Researcher: What surface of the target does this binder cover?

Modeller: It covers a patch of beta strands, with neighbouring loops and a little helix, on a flavin oxidoreductase from Actinomycetes. The binder is an 89-residue minibinder that lays two helices across this patch. All structures and binding outcomes here are computed rather than measured.

Researcher: The target sequence is: MTTAPHPSEPDRDVAHPAEAASLDGALDRESFGALFRRHPAGVAVVTLLDDGVPVGFTATSVISVSAQPAVLAFSINDTSSSWPAVSRAESVTINLLAADQRQVSTVFATSGVDRFAQADWQQLPTGEPVLRGTSGWISGHVLQRVPAGGSHLVLVAADRAQVFDAEPLVYRNRAYHQLIEYEI

The starting binder, our first working design, is: SKKLTPEEREALIKALPRQMQVLQLGAKLNAQRLETIKDLQEQVKNAKDPKERKALTEFLMENIDEHRNDMKNHEEEVGRRIADVKLLQ

The predicted pose of the binder on its target:
């Protein structure tokens, strides 16, 4: 996710961003990012073991792919400090954060801190880290890592899950939100 | 070590069909990736612009590397299911 263009390249962006993001040709990075920052996303933390060491990172890209068989996906940038661990992973856990877990989201999105020292977590019998206090979690094994530009799409077969009675954390426009149900 | 409780045995028996379905999906995904790799190889062969050919080649190699990783993980999952079957015997 980028917030500003680098000045090192000739700026061929037009003065009218809406016109530059027209239907012709590939969309530029700035226009793509501006659009997707407005699209609300559930907040998750992906956790895994890499050679016995817990690894985790915040993700807003988790999607349900199939219910039968149970398959989910998430993306991870190749430049993420967690990508080497994910590239080797046999299994992962997707921790769907609760509305009161903004700090957990921030910690697992911050480089250079001991993320698991600051987190309330436990291990599954199979070893995978699971965060406590979430709205739910799914644990599963990696089916496929698909290169996609400077990122990978990771497909996971869901093996185990728990659901809890906590409302989800939502991210939009670089800010956290909670859901408010419409009155019928 | 070699023994399952009655509850563990029942859970494993109930899970086996779903686990086999997942193995079949993994195998199918790996076969489809191989077809993607073949298509990329043809695109590299037919690319006329050197910059385009270089980019396609890098993408091809990335797909090959990930295919190797995913095949290894699939093989390990197969091994786990074989071990599960042995526990039931």
């Amino acid at each position: 996710m980028t917030t500003a263009p680098h000045p090192s390249e000739p700026d061929r962006d037009v003065a009218h961003p809406a016109e530059a993001a027209s239907l012709d040709g590939a969309l530029d990075r700035e226009s793509f990012g501006a659009l997707f920052r407005r699209h609300p996303a559930g907040v998750a933390v992906v956790t895994l073991l890499d050679d016995g060491v817990p690894v985790g990172f915040t993700a807003t890209s988790v999607i349900s792919v199939s219910a039968q068989p149970a398959v989910l996906a998430f993306s991870i940038n190749d430049t993420s400090s967690s990508w080497p661990a994910v590239s080797r992973a046999e299994s992962v856990t997707i921790n769907l954060l609760a509305a009161d877990q903004r700090q957990v989201s921030t910690v697992f999105a911050t480089s250079g801190v001991d993320r698991f020292a600051q987190a309330d977590w436990q291990q599954l019998p199979t070893g995978e880290p699971v965060l406590r206090g979430t709205s739910g979690w799914i644990s599963g094994h990696v089916l496929q890592r698909v290169p996609a530009g400077g990122s990978h799409l990771v497909l996971v077969a869901a093996d185990r899950a728990q659901v809890f009675d906590a409302e989800p954390l939502v991210y939009r426009n670089r800010a956290y939100h909670q859901l408010i149900e419409y009155e019928i | 070590s070699k023994k399952l409780t009655p509850e563990e045995r029942e859970a494993l028996i109930k899970a086996l069909p779903r686990q086999m379905q997942v193995l079949q999906l993994g195998a199918k995904l790996n076969a489809q990736r191989l077809e993607t790799i073949k298509d990329l190889q043809e695109q590299v062969k037919n690319a006329k612009d050197p910059k385009e050919r270089k980019a396609l080649t890098e993408f091809l190699m990335e797909n090959i590397d990930e295919h190797r990783n995913d095949m290894k993980n699939h093989e390990e999952e197969v091994g786990r299911r074989i071990a599960d079957v042995k526990l039931l015997q």

Tell me whether the Glu76Ser/Glu77Tyr variant gains or loses affinity for the target.

Modeller: It gains predicted affinity and becomes the working design. In the binder's second helix, Glu76 sits near the target's Glu90, a like charge, whereas Ser76 hydrogen-bonds to it. Tyr77 rests against the target's His141, as Glu77 does. Relief of repulsion is a plausible reason, but the substitutions come together, so neither takes the credit alone.

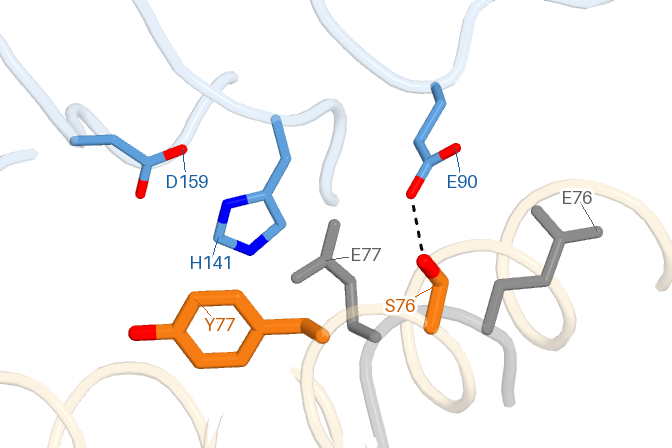
Glu76Ser/Glu77Tyr is shown with old side chains in gray, new ones in orange, and target residues Glu90, His141 and Asp159 in blue. Here and below, any dashes link polar atoms that lie close in one sampled model; the text goes by what most predictions agree on, which may be fewer bonds.

Researcher: Does the Asn73Tyr variant enhance binding to the target?

Modeller: No, it reduces predicted binding. Asn73, in the binder's second helix, hydrogen-bonds to the target backbone at Ala89, Glu90 and Val142. Tyrosine trades these for a backbone bond at the target's Arg88 and broader packing, which apparently does not compensate.

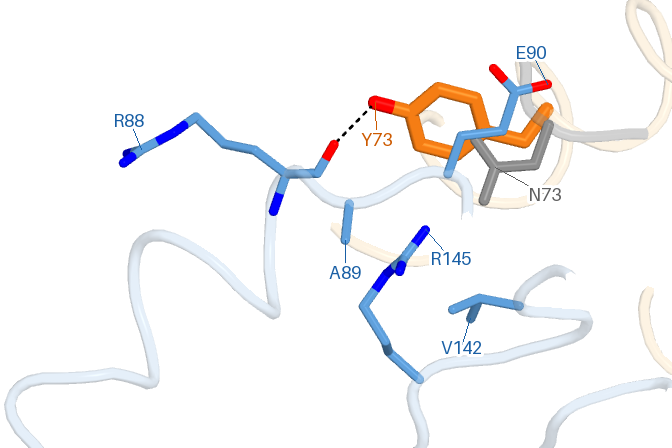
Asn73Tyr is shown with target residues Arg88, Ala89, Glu90, Val142 and Arg145.

Researcher: Say what Arg33Gln does to the interaction.

Modeller: It loosens the modelled interaction greatly. From the binder's first helix, Arg33 hydrogen-bonds to the target's Gln144 and Arg145 backbone. The shorter glutamine only leans on Gln144. The binder also loses Asn30's hydrogen bond to Gln144 and Glu66's salt bridge to Arg145, suggesting that arginine supports a wider polar network.

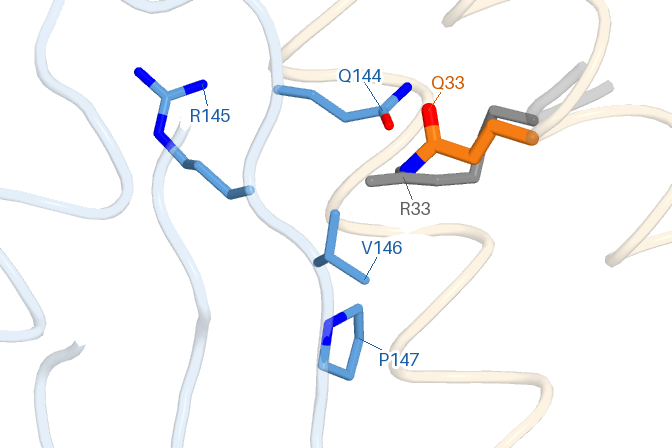
Arg33Gln appears beside target residues Gln144, Arg145, Val146 and Pro147.

Researcher: Does Asp70Asn improve binding, or is it a liability?

Modeller: It's a predicted liability. Asp70, in the binder's second helix, lies against the target's Gln144 and holds Arg145 through both a backbone hydrogen bond and a salt bridge. Asparagine keeps the backbone bond and adds a bond to Gln144, but cannot form the salt bridge, so the charge probably matters.

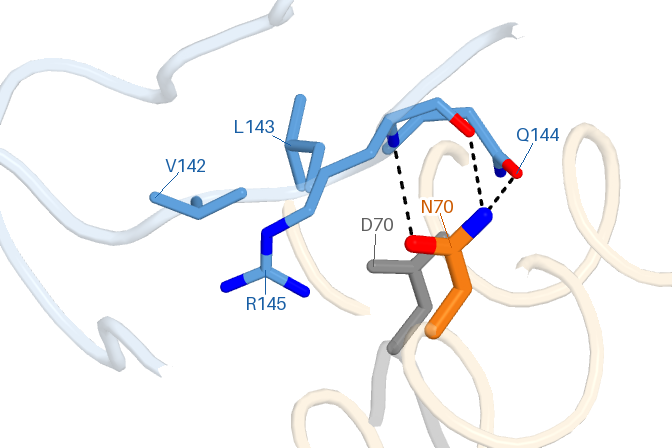
Asp70Asn is drawn with target residues Val142, Leu143, Gln144 and Arg145.

Researcher: Tell me whether Asn73Leu gains or loses affinity.

Modeller: It loses predicted affinity. Leucine is close to asparagine in size and fits against the target's Glu90 and Val142, but its side chain cannot hydrogen-bond to their backbone. The binder's Asn30 and Arg33 also lose their bonds to the target's Gln144. As with tyrosine, packing seems a poor replacement for those backbone bonds.

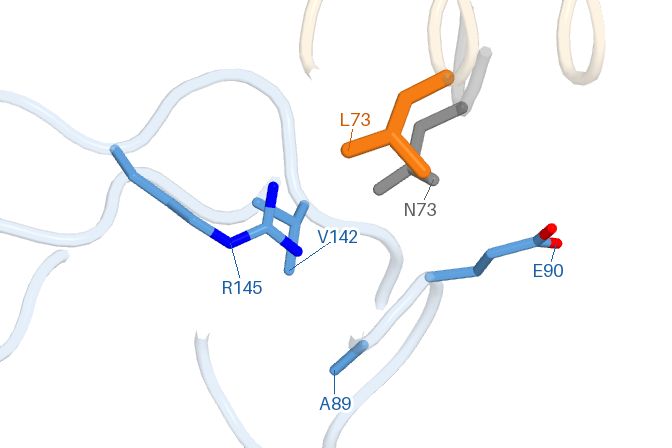
Asn73Leu is shown among target residues Ala89, Glu90, Val142 and Arg145.

Researcher: Does Leu29Pro enhance binding?

Modeller: No, it sharply reduces predicted binding. Leu29, in the binder's first helix, nestles against the target's Leu143, Gln144 and Leu155. With proline, the binder cannot be placed reliably on the target. Proline lacks the backbone amide hydrogen that a helix needs, so it likely distorts the helix as well as removing hydrophobic contact.

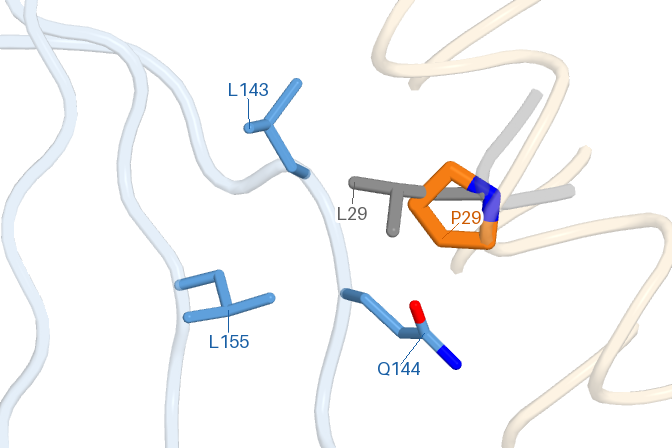
Leu29Pro appears with target residues Leu143, Gln144 and Leu155.

Researcher: Say what Gln21Glu/Asn73Ser does to the interaction.

Modeller: Nothing notable; the modelled interaction holds, and the pair is not carried forward. In the binder's first helix, Gln21 rests on the target's Pro69, while Glu21 only grazes that loop. Ser73 keeps hydrogen bonds to the target backbone at Glu90 and Val142, which may explain why serine is tolerated where tyrosine and leucine are not.

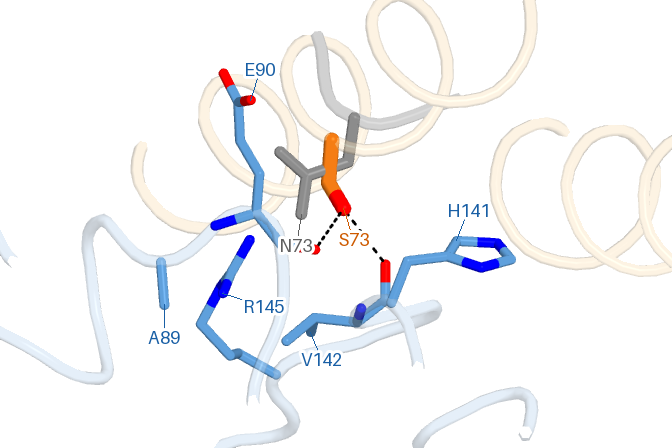
Asn73Ser is drawn with target residues Ala89, Glu90, His141, Val142 and Arg145.

Researcher: Does Arg18Lys improve binding, or is it a liability?

Modeller: It improves predicted binding and joins the working design. Neither side chain at this first-helix position has lasting contact with the target. Elsewhere, the binder's Glu62 loses touch with the target's His152, and its Glu66 loses the salt bridge to the target's Arg145. The contacts do not explain the gain.

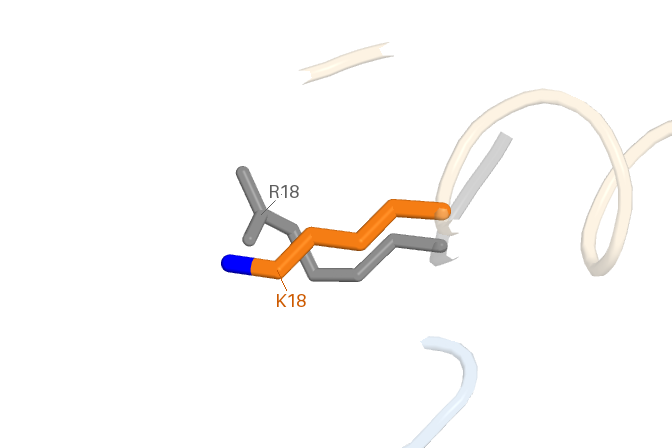
Arg18Lys is shown with no target residue near enough to draw.

Researcher: Tell me whether Arg33Leu gains or loses affinity.

Modeller: It loses a great deal of predicted affinity. Leucine hardly reaches the target's Gln144 and makes none of arginine's hydrogen bonds to that residue or the Arg145 backbone. The binder's Asn30 again loses its bond to Gln144. Taken with glutamine, this suggests the position needs both length and hydrogen-bond donors.

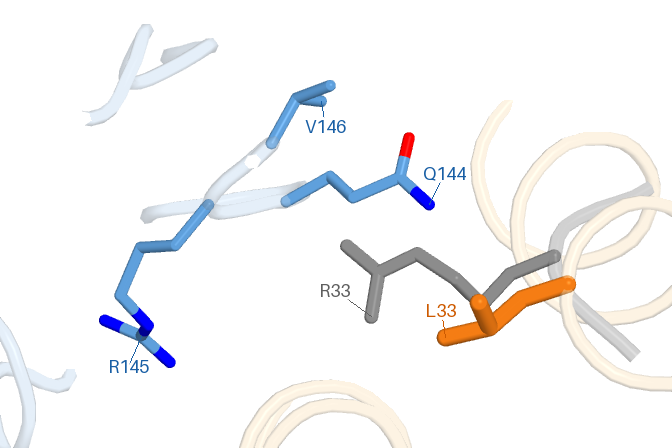
Arg33Leu appears beside target residues Gln144, Arg145 and Val146.

Researcher: Does Glu62Thr enhance binding?

Modeller: No, it reduces predicted binding. Glu62, in the binder's second helix, touches the target's Pro147 and sits near its negatively charged Asp78. Threonine keeps the proline contact and removes the like charge, so the local contacts do not explain the loss. Its branched side chain may suit the helix less well, and the binder's Glu66 also loses contact with the target's Trp83.

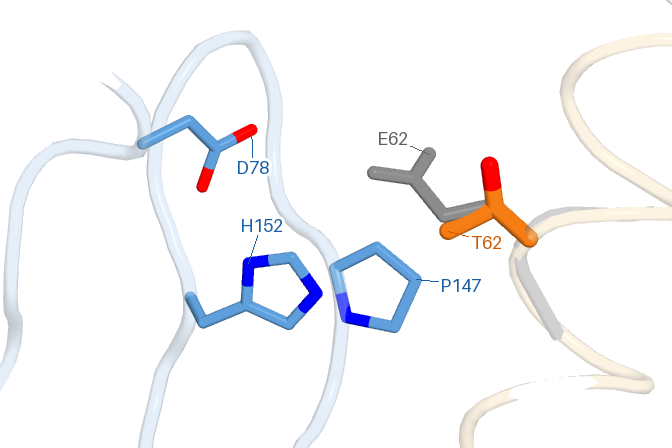
Glu62Thr is shown with target residues Asp78, Pro147 and His152.

Researcher: Say what Ser76Lys does to the interaction.

Modeller: Nothing notable; the interaction is predicted to hold, and serine stays. Lysine replaces the hydrogen bond to the target's Glu90 with a salt bridge. Either polar partner seems acceptable, perhaps because the attraction is offset by the cost of fixing a long, flexible side chain in place.

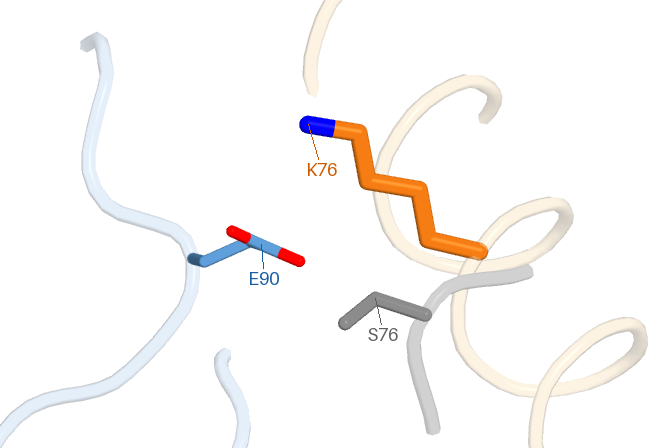
Ser76Lys is drawn next to target residue Glu90.

Researcher: Does Glu66Ser improve binding, or is it a liability?

Modeller: It improves predicted binding and enters the working design. Glu66, in the binder's second helix, lies against the target's Trp83, Pro147 and His152, hydrogen-bonding to the histidine. Serine gives up that packing but keeps the bond, and it also touches the target's Arg145 and bonds to its backbone. A short hydroxyl side chain appears to fit the strand better.

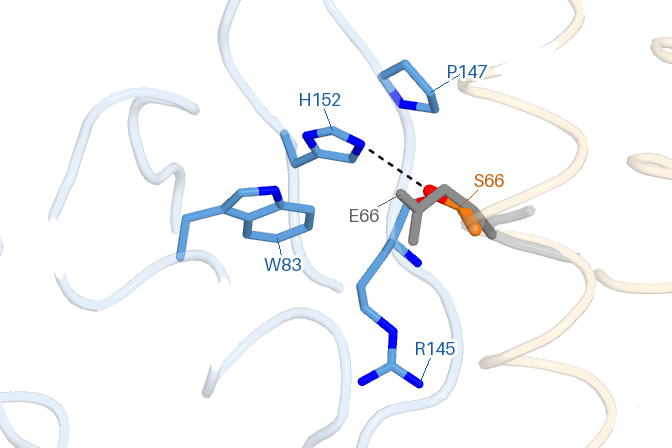
Glu66Ser appears among target residues Trp83, Arg145, Pro147 and His152.

Researcher: Tell me whether Asp70Ser gains or loses affinity.

Modeller: It loses predicted affinity by a wide margin. Serine bonds to the target backbone at Leu143, but gives up the Gln144 packing and both the salt bridge and backbone bond to Arg145. The binder's Asn73 also loses its bond to the target's Glu90 backbone. Asparagine preserves more of aspartate's contacts, which may explain its milder penalty.

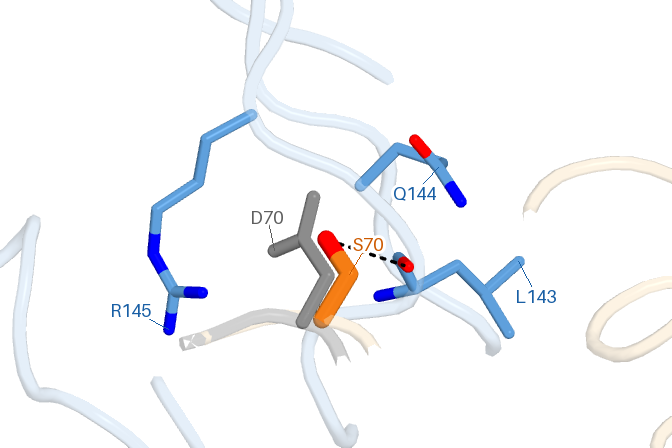
Asp70Ser is shown with target residues Leu143, Gln144 and Arg145.

Researcher: Does the Asp70Trp/Arg80Glu variant enhance binding?

Modeller: No, it greatly reduces predicted binding, and no dependable arrangement of the complex emerges. In the working design's second helix, Asp70 and Arg80 form salt bridges with the target's Arg145 and Glu90, respectively. Tryptophan could crowd the strand and glutamate could repel Glu90, but their effects cannot be separated here.

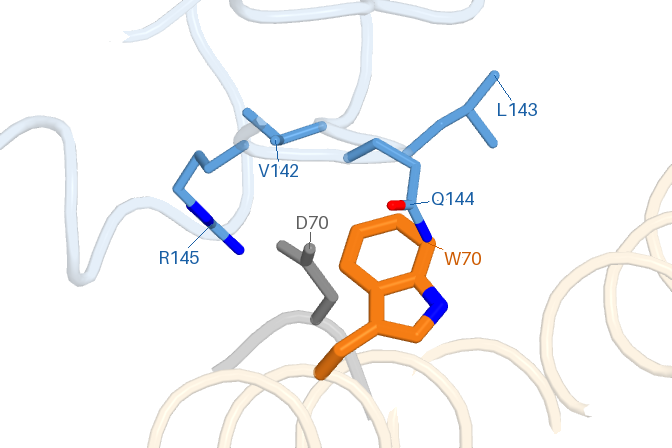
Asp70Trp is laid onto the earlier design's pose beside target residues Val142, Leu143, Gln144 and Arg145.

Researcher: Say what Asn69Tyr does to the interaction.

Modeller: Nothing notable; the computed interaction holds, and asparagine stays. Asn69, in the binder's second helix, hydrogen-bonds to the target backbone at Ser87. Tyrosine instead lies against the target's Ser87 and Arg88, apparently an even trade.

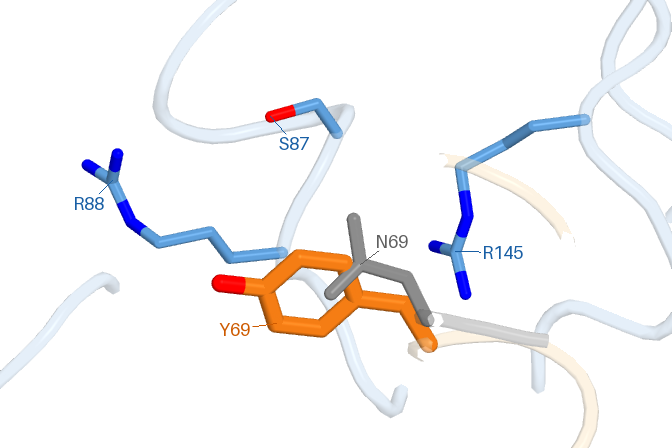
Asn69Tyr is drawn with target residues Ser87, Arg88 and Arg145.

Researcher: Does Tyr77Asp improve binding, or is it a liability?

Modeller: Neither; it's predicted to be neutral, so tyrosine stays. Both side chains contact the target's His141, and aspartate adds a hydrogen bond to it. An aromatic ring therefore seems unnecessary here.

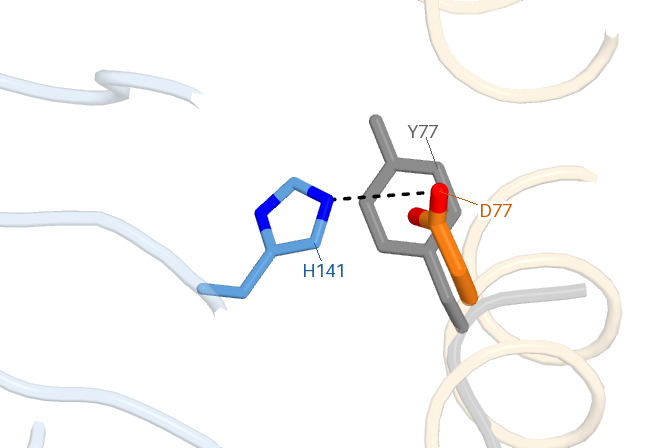
Tyr77Asp appears next to target residue His141.

Researcher: Tell me whether Asp70Tyr gains or loses affinity.

Modeller: It loses predicted affinity heavily. Where aspartate pairs with the target's Arg145, tyrosine leaves the binder's position too uncertain to describe contacts. A bulky, uncharged ring probably cannot fit against the strand. The binder's Arg80 is intact this time, so replacing its Asp70 alone is enough for a large loss.

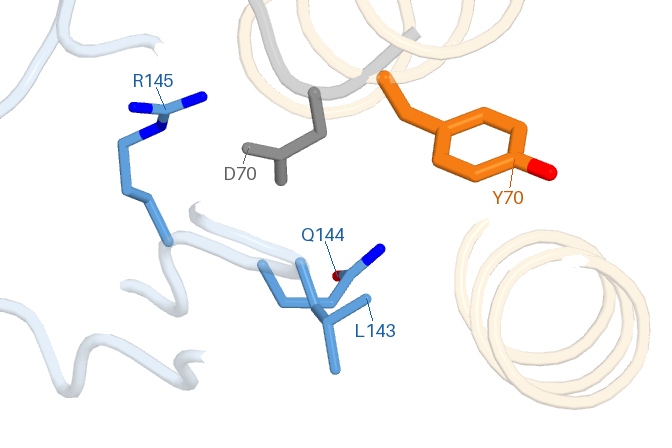
Asp70Tyr is overlaid on the earlier design's pose with target residues Leu143, Gln144 and Arg145.

Researcher: Which design is best overall?

Modeller: The one carrying Arg18Lys/Glu66Ser/Glu76Ser/Glu77Tyr. Its predicted binding is far better than the starting binder's, and its interface is modelled with confidence.

Its sequence is: SKKLTPEEREALIKALPKQMQVLQLGAKLNAQRLETIKDLQEQVKNAKDPKERKALTEFLMENIDSHRNDMKNHESYVGRRIADVKLLQ

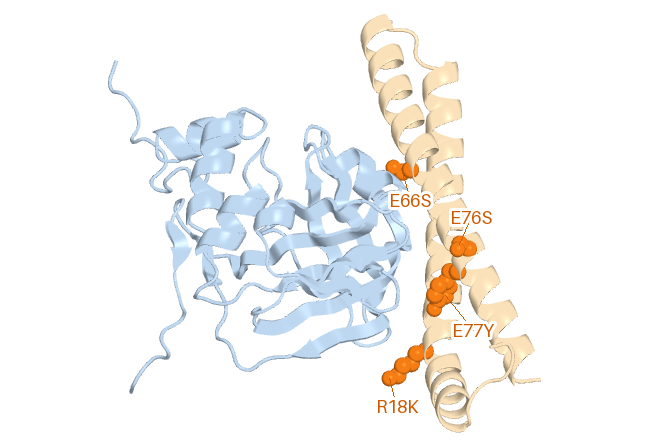
The whole final complex shows the target in pale blue and the binder in pale orange, with side chains that differ from the start as orange spheres.

Researcher: What does this target want from a binder?

Modeller: The predictions favor a polar grip on the target strand at Gln144 and Arg145. On the binder, that means a long hydrogen-bond donor at Arg33, a short acid at Asp70 and a small hydroxyl at Ser66. Binder position 73 favors a compact polar residue that bonds to the target backbone at Glu90 and Val142.

Hydrophobic contacts surround this network: the binder's Leu25 and Leu29 cover the target's Leu143, its Val22 meets the target's His141 and Ala157, and its Phe59 meets the target's Pro147. Of these, only Leu29 is varied, and only to proline, so their individual worth is uncertain. Near the target's Glu90, the predictions favor neutral polar or positive partners, such as the binder's Ser76 and Arg80. Binder positions 69 and 77 tolerate quite different side chains, while lysine at 18 and glutamate at 62 are preferred without a clear contact explanation.

The predictions argue against proline at binder position 29, shorter side chains at 33, leucine or tyrosine at 73, and removing the charge or adding bulk at 70.